Nanobody recognition of a UPF0033 domain-containing protein

The target is a UPF0033 domain-containing protein from Bacillota: MYAGKGRKGEYMEIAGIKIDDQVDITDKVCPLTFVKAKVALDELEDGEVIAIRMNDGEPVQNVPRSIKEEGHQILKLVNNEDGTYNLIVKKVDDEA

The starting nanobody, numbered sequentially along its chain: QVQLQESGGGLVQPGGSLRLSCAASGSTSNFRAMGWYRQTPGNQRELVATITRVGNEHYADSLKGRFTISRENAENTVYLQMNSLKPEDTAIYYCKYRDGPVGGGRYPYWGQGTQVTVSS

In silico complex, binder last:
């Protein structure tokens, strides 16, 4: 049985924000949480928006800070029903 | 594993229009995004426009309003409609294909490029 429910031709939204891509870093611990997030961001183009799913605790404090230090824009941090968070990030190239 | 075929470039007068096409074939089931870049001699490739698998369009700020990207899902083809062309739009235009999922460190696929020349 195919369990996937592909949304062909539809875009995804989280908290009213259109999302181009998603990455889940809940399987990582520091510093690999930021490393996986950075690899995903490096694969995006300027202006594209990604949702980064992360565990509560250390990642919620450190990953957003590290992403801002890289020059990207944090749009929102959303608490999910399962206690994880989605960090919504807009990729920003060198414009700062 | 993904092959890109670009077409639609050429010589056009200032104020004119061109429509570029890029058809992707091969192993395209993990398609993530396609887009267009341009490059002049001695410079790095610069983003023109992208369209993601969810249909979101992104443009370089300086080109917004003159260029439009679109995608034909059934044929895995993207188009770049270029209007009100200026001599500074003269460049080689490259198609870029991004495979998914993100975070895997995958390298994008690039086309061979098509020349656009805007000159009177």
């Amino acid at each position: 049985m195919y369990a996937g429910k592909g949304r062909k031709g539809e875009y995804m939204e989280i908290a009213g924000i259109k999302i181009d891509d998603q990455v889940d870093i809940t399987d990582k611990v520091c510093p690999l949480t930021f490393v996986k997030a950075k690899v995903a961001l490096d694969e995006l183009e300027d202006g594209e928006v990604i949702a980064i799913r992360m565990n509560d605790g250390e990642p919620v404090q450190n990953v957003p800070r590290s992403i801002k230090e890289e020059g990207h824009q944090i749009l929102k941090l959303v608490n999910n029903e399962d206690g994880t968070y989605n960090l919504i990030v807009k990729k920003v190239d060198d414009e700062a | 594993q993904v092959q890109l075929q670009e077409s639609g470039g050429g010589l056009v007068q200032p104020g004119g229009s061109l429509r570029l096409s890029c058809a992707a074939s091969g192993s395209t089931s993990n398609f993530r995004a396609m887009g267009w870049y341009r490059q002049t001699p001695g410079n790095q490739r610069e983003l023109v426009a992208t369209i993601t698998r969810v249909g979101n369009e992104h443009y370089a700020d300086s080109l917004k309003g003159r260029f439009t990207i679109s995608r034909e899902n059934a044929e895995n083809t993207v188009y770049l409609q270029m209007n009100s062309l200026k001599p500074e739009d003269t460049a080689i235009y490259y198609c870029k294909y991004r495979d998914g999922p993100v975070g895997g460190g995958r390298y994008p696929y690039w086309g061979q490029g098509t020349q656009v020349t805007v000159s009177s």

Every structure and every change in binding described here comes from prediction, not measurement.

Design 1. The nanobody replacements K96L/G103S make predicted binding much weaker than that of the starting sequence, which serves as the reference. Both sites lie in CDR3, where K96 forms a salt bridge with target E45 and the G103 backbone hydrogen-bonds to target E43. Leucine cannot pair with a carboxylate, a plausible cost, but the variant has no reliable pose and the two effects cannot be separated.

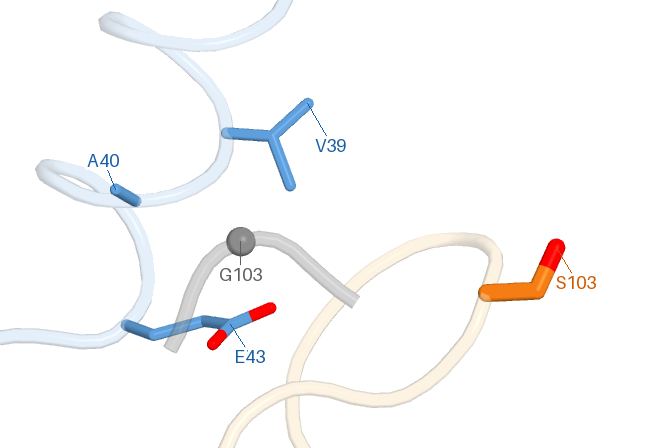
G103S is overlaid on the reference pose near target V39, A40 and E43, with the old residue gray, the new one orange and the target blue. In every panel, a dashed line is a polar contact in that particular model; the discussion ignores those that don't recur across predictions.

Design 2. H58K/G103K has a strongly negative predicted effect. In the reference, H58 of CDR2 hydrogen-bonds to target D20 and rests against G47 and E48. Lysines might seem suited to so acidic a surface, yet no dependable complex emerges. The fit of the histidine ring or the flexibility of glycine may matter more than added charge.

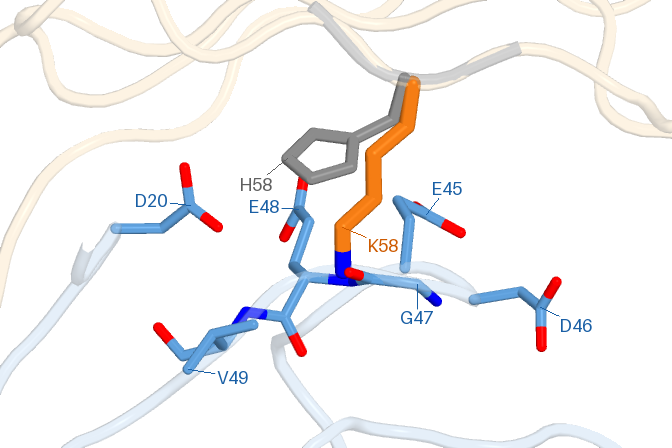
H58K is set on the reference pose beside target D20, G47 and E48.

Design 3. With N56E alone, predicted binding is far weaker. N56, in CDR2, lies against target D20 and hydrogen-bonds to it. Glutamate exchanges a neutral hydrogen-bond donor for a negative charge, so repulsion from D20 is a likely explanation, although the new geometry is uncertain.

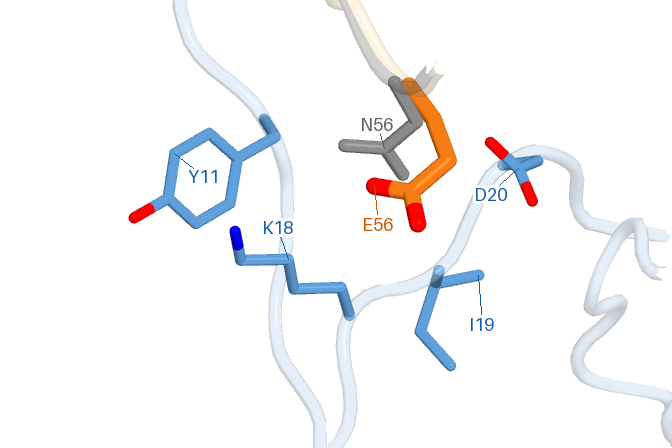
N56E is overlaid on the reference pose near target K18, I19 and D20.

Design 4. T52S/G103A is markedly inferior by the score. T52 of CDR2 hydrogen-bonds to target D20 and fits against both D20 and E48. Serine keeps the hydroxyl but lacks the methyl group, while alanine restricts the CDR3 backbone. Either small change could be responsible, and the model cannot place the variant with confidence.

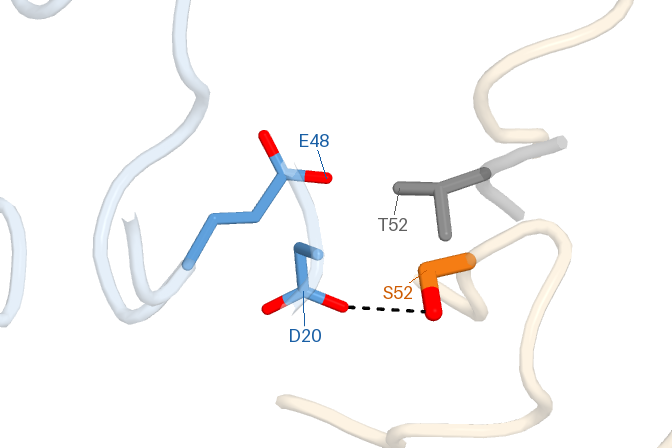
T52S is shown with target D20 and E48.

Design 5. The predicted effect of K96M/P101Y is large and negative. Methionine approximates the length of lysine but lacks its charge for target E45. P101 in CDR3 only grazes target E43, although its ring may help shape the loop. Without a trustworthy pose, both explanations remain open.

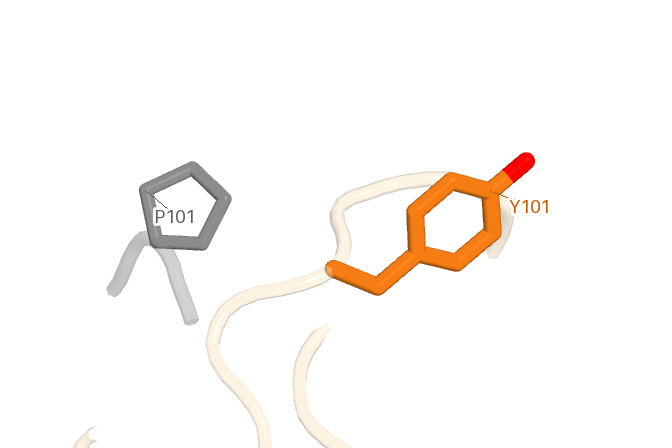
P101Y is placed on the reference pose, with no target residue near enough to draw.

Design 6. T52K/P101K greatly weakens predicted binding. The compact threonine that bonds to target D20 gives way to a long, flexible cation, and CDR3 again loses a proline. No binding mode is well defined. Lysine may be too long for position 52 despite its complementary charge.

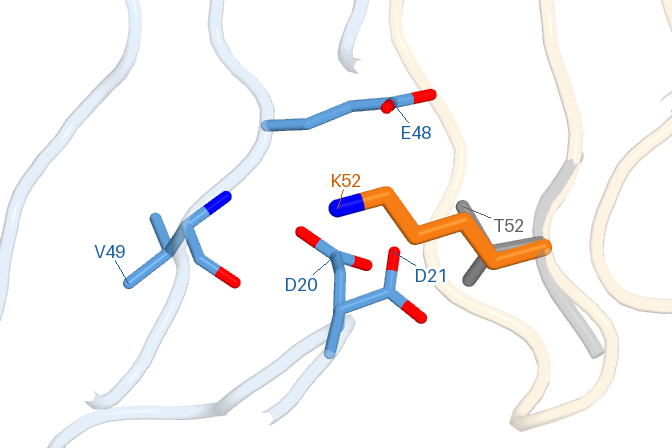
T52K appears on the reference pose among target D20, D21 and E48.

Design 7. By the score, K96Y/R106H is far inferior to the reference. Tyrosine cannot reproduce the salt bridge to target E45. R106 in CDR3 bonds to target E43 through its backbone, which histidine could in principle also do. Suspicion therefore falls on position 96, though there is no reliable structure to support it.

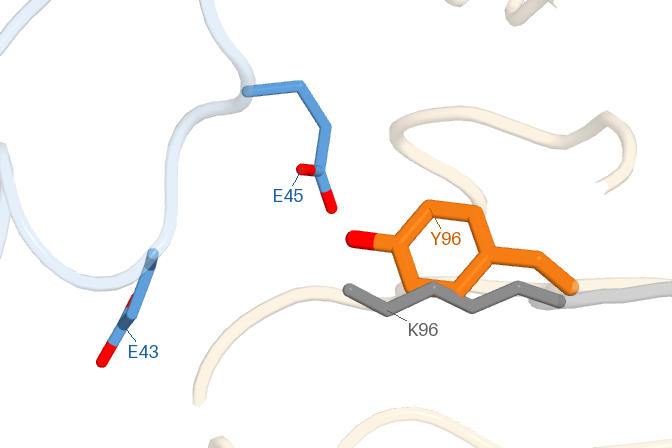
K96Y is overlaid on the reference pose with target E43 and E45.

Design 8. Predicted binding is much weaker for N56Q/G105I. Glutamine retains the amide that bonds to target D20 but carries it one methylene farther out. Isoleucine puts a branched side chain on a CDR3 residue whose backbone bonds to target E43. Either could upset hydrogen-bond geometry, and the resulting pose is unresolved.

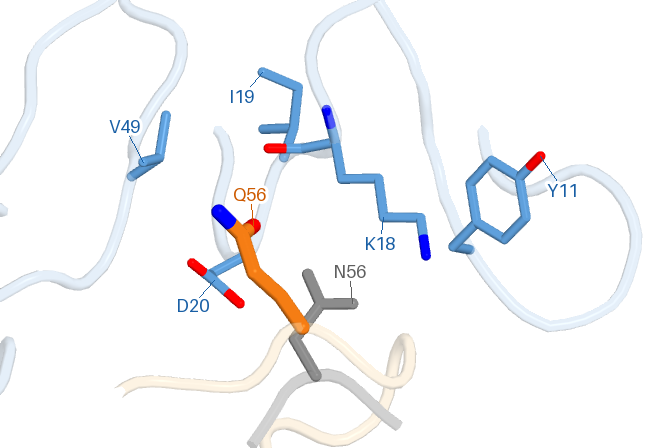
N56Q is shown near target Y11, K18, I19 and D20.

Design 9. H58R/K96H produces a sharply negative predicted effect. Position 58 gains a charge but loses the ring that meets target D20, G47 and E48. Position 96 receives a shorter, mostly neutral side chain, a poor substitute for lysine opposite target E45. The variant cannot be positioned reliably, and either replacement may contribute.

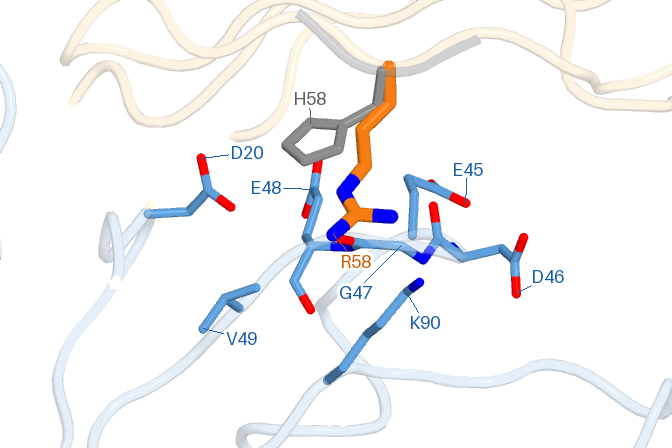
H58R is set on the reference pose near target D20, G47 and E48.

Design 10. R98Y leaves predicted binding essentially unchanged and is not carried forward. R98 in CDR3 forms a salt bridge with target E48, bonds to the E43 backbone and lies against E45. Tyrosine keeps only the contact with E45 but adds a hydrogen bond to it. As the pose shifts, binder V54 reaches target D20 and binder G103 loses its bond to E43. The gains appear to offset the losses.

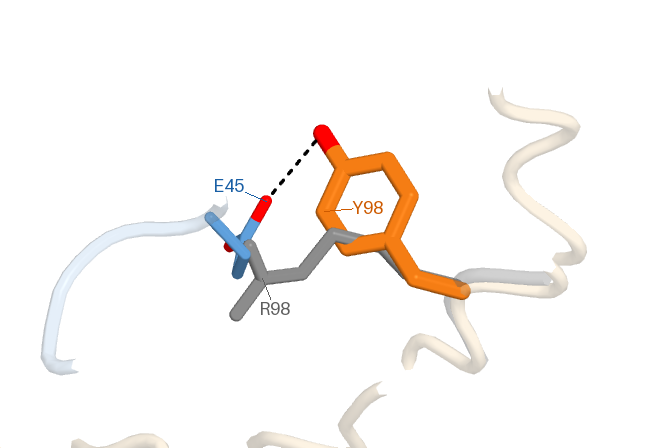
R98Y is shown beside target E45, with the earlier binder overlaid on the new pose.

Design 11. V54E/N56Y is greatly inferior by the score. V54 of CDR2 leans on target Y11 in the reference. The pair replaces that nonpolar contact with an acid and puts a bulky ring where asparagine bonds to target D20. Repulsion and crowding are both plausible, but the modelled complex is too uncertain to distinguish them.

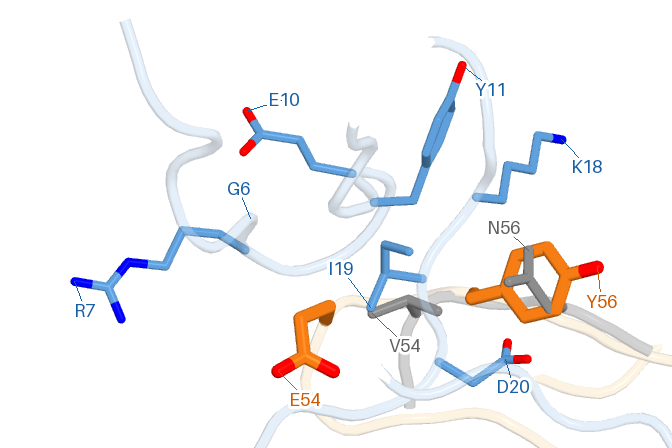
V54E/N56Y is shown with target E10, Y11, K18 and D20.

Design 12. V54L/P101H gives stronger predicted binding and becomes the reference. The pose shifts: where valine touched target Y11, leucine nestles against M12, I19, D20, D21 and Q22, and its backbone hydrogen-bonds to that of M12. Binder R53 gains a salt bridge to target D21, while N56 and H58 settle against target K18 and D20, respectively. Binder V102 loses its contact with D21. H101, like the proline, only brushes target E43, so leucine is the likelier cause, though the pair does not isolate it.

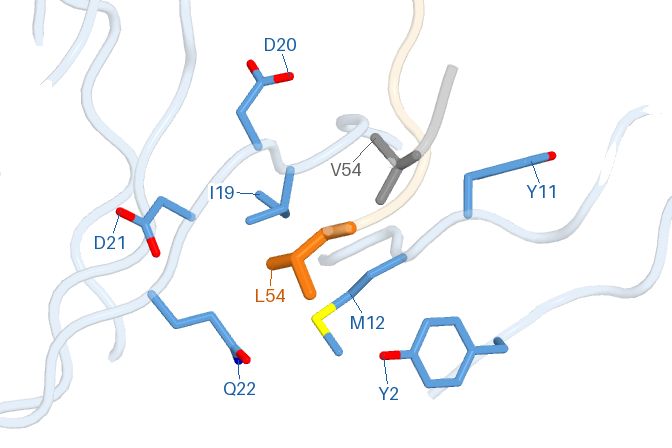
V54L is shown among target Y11, M12, I19, D20, D21 and Q22.

Design 13. For L54F/G55D, the predicted effect is strongly negative. Phenylalanine may be too broad and rigid for the site that leucine occupies beside target M12 and I19. The neighboring G55 lightly touches target E10 and Y11, so aspartate there could repel E10 or strain CDR2. No credible pose settles the question.

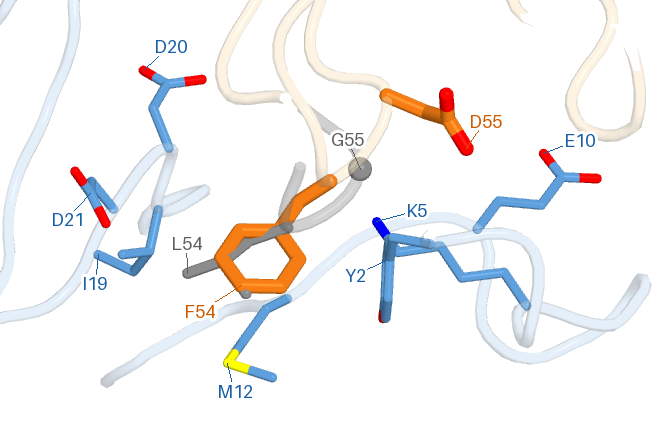
L54F/G55D is shown near target E10, M12, I19 and D20.

Design 14. R98E makes predicted binding far weaker. In the current reference, R98 forms salt bridges with both target E45 and E48, whereas the variant has no well-defined placement. Since neutral tyrosine is tolerated in the starting sequence, the damage probably comes from putting an acid among acids, beyond simply removing a cation.

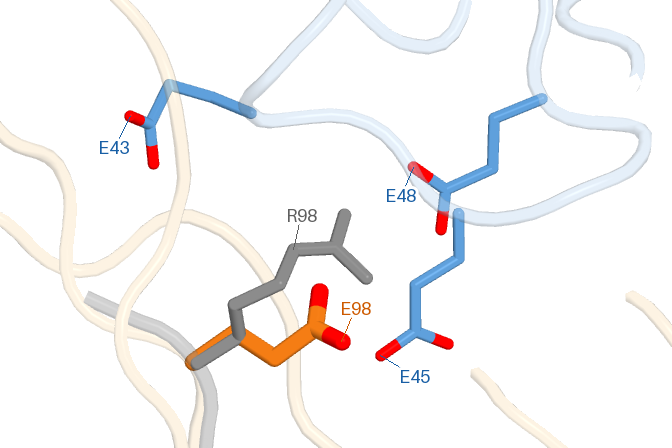
R98E is overlaid on the reference pose with target E43, E45 and E48.

Design 15. N56I/G103R proves far inferior by the score. N56 lies against target K18 and D20, and isoleucine has no polar group to sustain its hydrogen bond to D20. G103 has no lasting target contact in this reference, but arginine could still alter the loop. The pose is uncertain, as is each replacement's share.

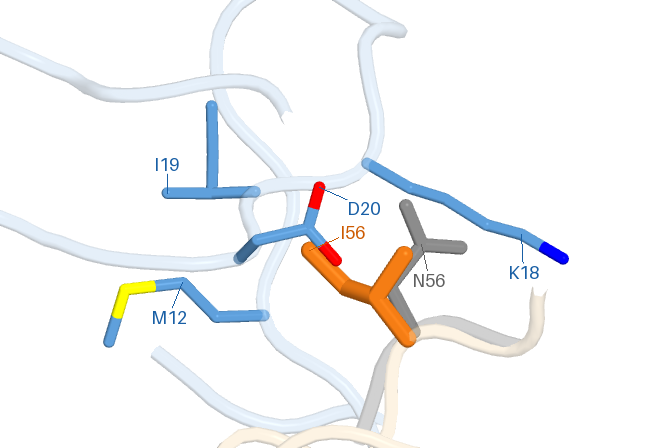
N56I is placed on the reference pose beside target K18, I19 and D20.

Design 16. R106K/P108E has a positive predicted effect, and both CDR3 replacements enter the reference. Neither R106 nor P108 holds a steady target contact beforehand, and K106 makes none afterward. E108 sits close to target E45, a pairing of like charges that would ordinarily be unfavorable. The contacts do not explain this improvement.

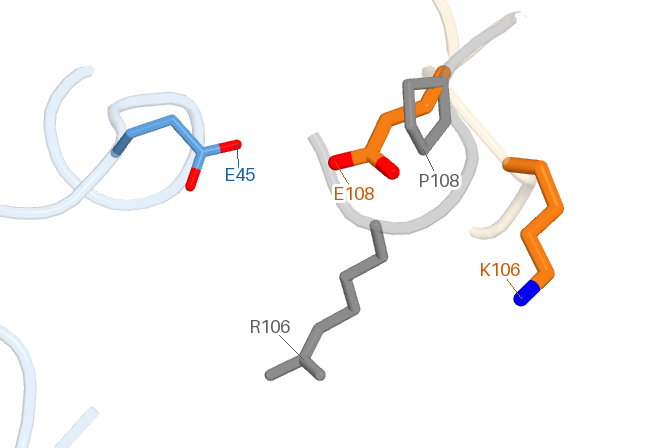
R106K/P108E is shown with target E45, the earlier binder overlaid on the new pose.

Design 17. With R98K/E108D, predicted binding is much weaker. K98 keeps the salt bridge to target E45 but not that to E48, and D108 has no persistent contact. Binder K96 also loses its bridge to E45, while R32 of CDR1 switches from target E43 to E48 and K106 bonds to the backbone of target D42. Because R98Y gives up E48 without penalty, the wider disturbance of charge pairs seems a better explanation than that loss alone.

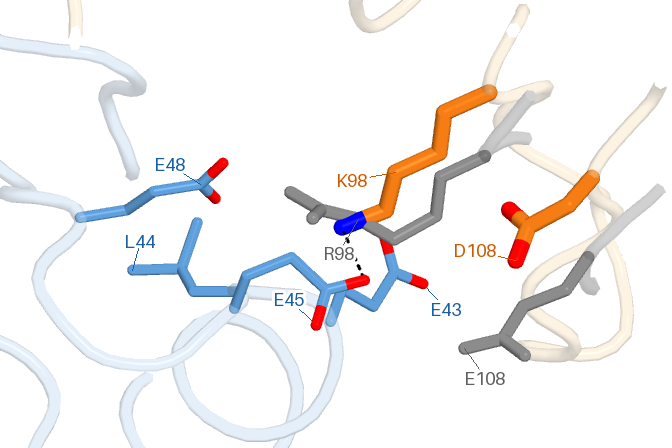
R98K/E108D is shown near target E43, E45 and E48.

Design 18. K96R is superior by the score and becomes the reference. Both lysine and arginine form a salt bridge with target E45, so the partner stays the same. The longer reach and planar guanidinium group of arginine may engage the carboxylate with better geometry. This fits the poor results of the paired designs that put leucine, methionine, tyrosine or histidine here.

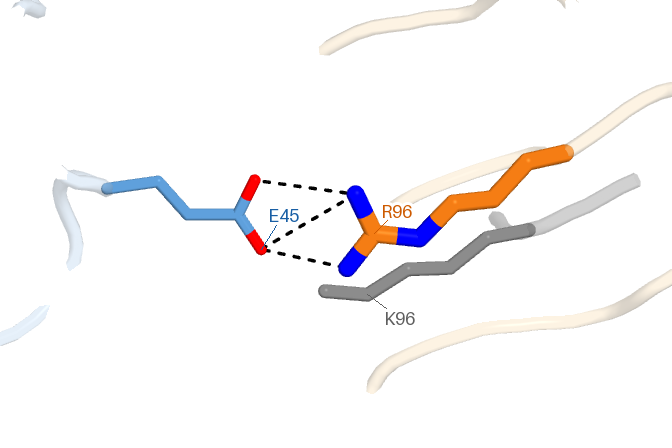
K96R is shown beside target E45.

Design 19. The reversion L54V has a large negative predicted effect. Valine touches target Y11 and D20 but gives up leucine's contacts with M12, I19, D21 and Q22, including the backbone hydrogen bond. The pose shifts: binder R53 loses target D21, and H58 loses its bond to D20 and its contact with E48. New contacts from N56 to the target K18 backbone and from H58 to G47 evidently do not compensate. This single replacement isolates the value of leucine.

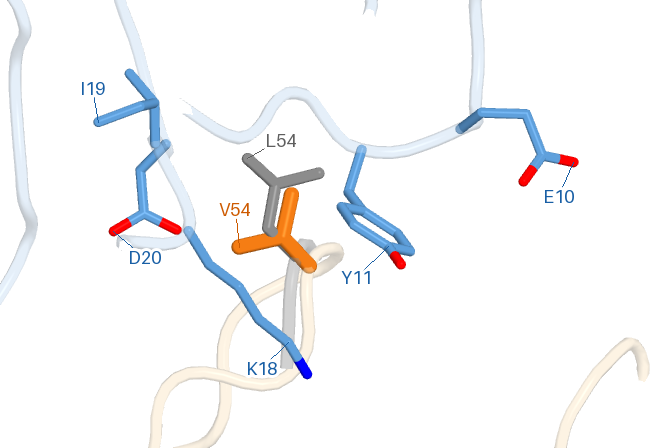
L54V is shown near target Y11, I19 and D20, with the earlier binder overlaid on the new pose.

The best overall is design 18, which carries V54L/K96R/P101H/R106K/P108E. Its predicted binding is much stronger than at the start, and its interface is modelled with confidence.

Its sequence is: QVQLQESGGGLVQPGGSLRLSCAASGSTSNFRAMGWYRQTPGNQRELVATITRLGNEHYADSLKGRFTISRENAENTVYLQMNSLKPEDTAIYYCRYRDGHVGGGKYEYWGQGTQVTVSS

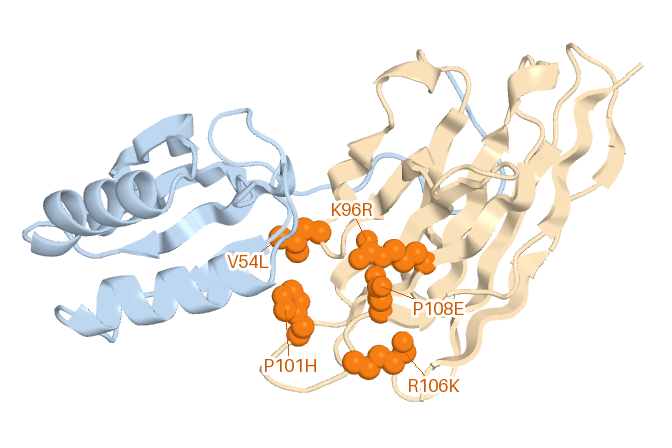
The whole final complex shows the target in pale blue and the binder in pale orange, with side chains that differ from the start as orange spheres.

The predictions favor a binder that meets this acidic surface with well-placed cations, hydrogen-bond donors and an aliphatic anchor. Leucine at 54 supplies the anchor against target M12 and I19 through Q22, where valine seems too short. T52, N56 and H58 offer compact polar groups to target D20. R32 and R53 pair with target D21, while arginines at 96 and 98 engage target E45, the latter also reaching E48. Tyrosine is tolerated at 98, at least in the starting sequence.

The clearest things to avoid are glutamate at 56 or 98 and a return to valine at 54. Paired replacements argue more tentatively against removing the charge at 96, altering the residues around target D20, or replacing the glycines at 55, 103 and 105. Extra positive charge is not sufficient in itself: the predictions favor it where the side chain's length and shape suit a particular carboxylate.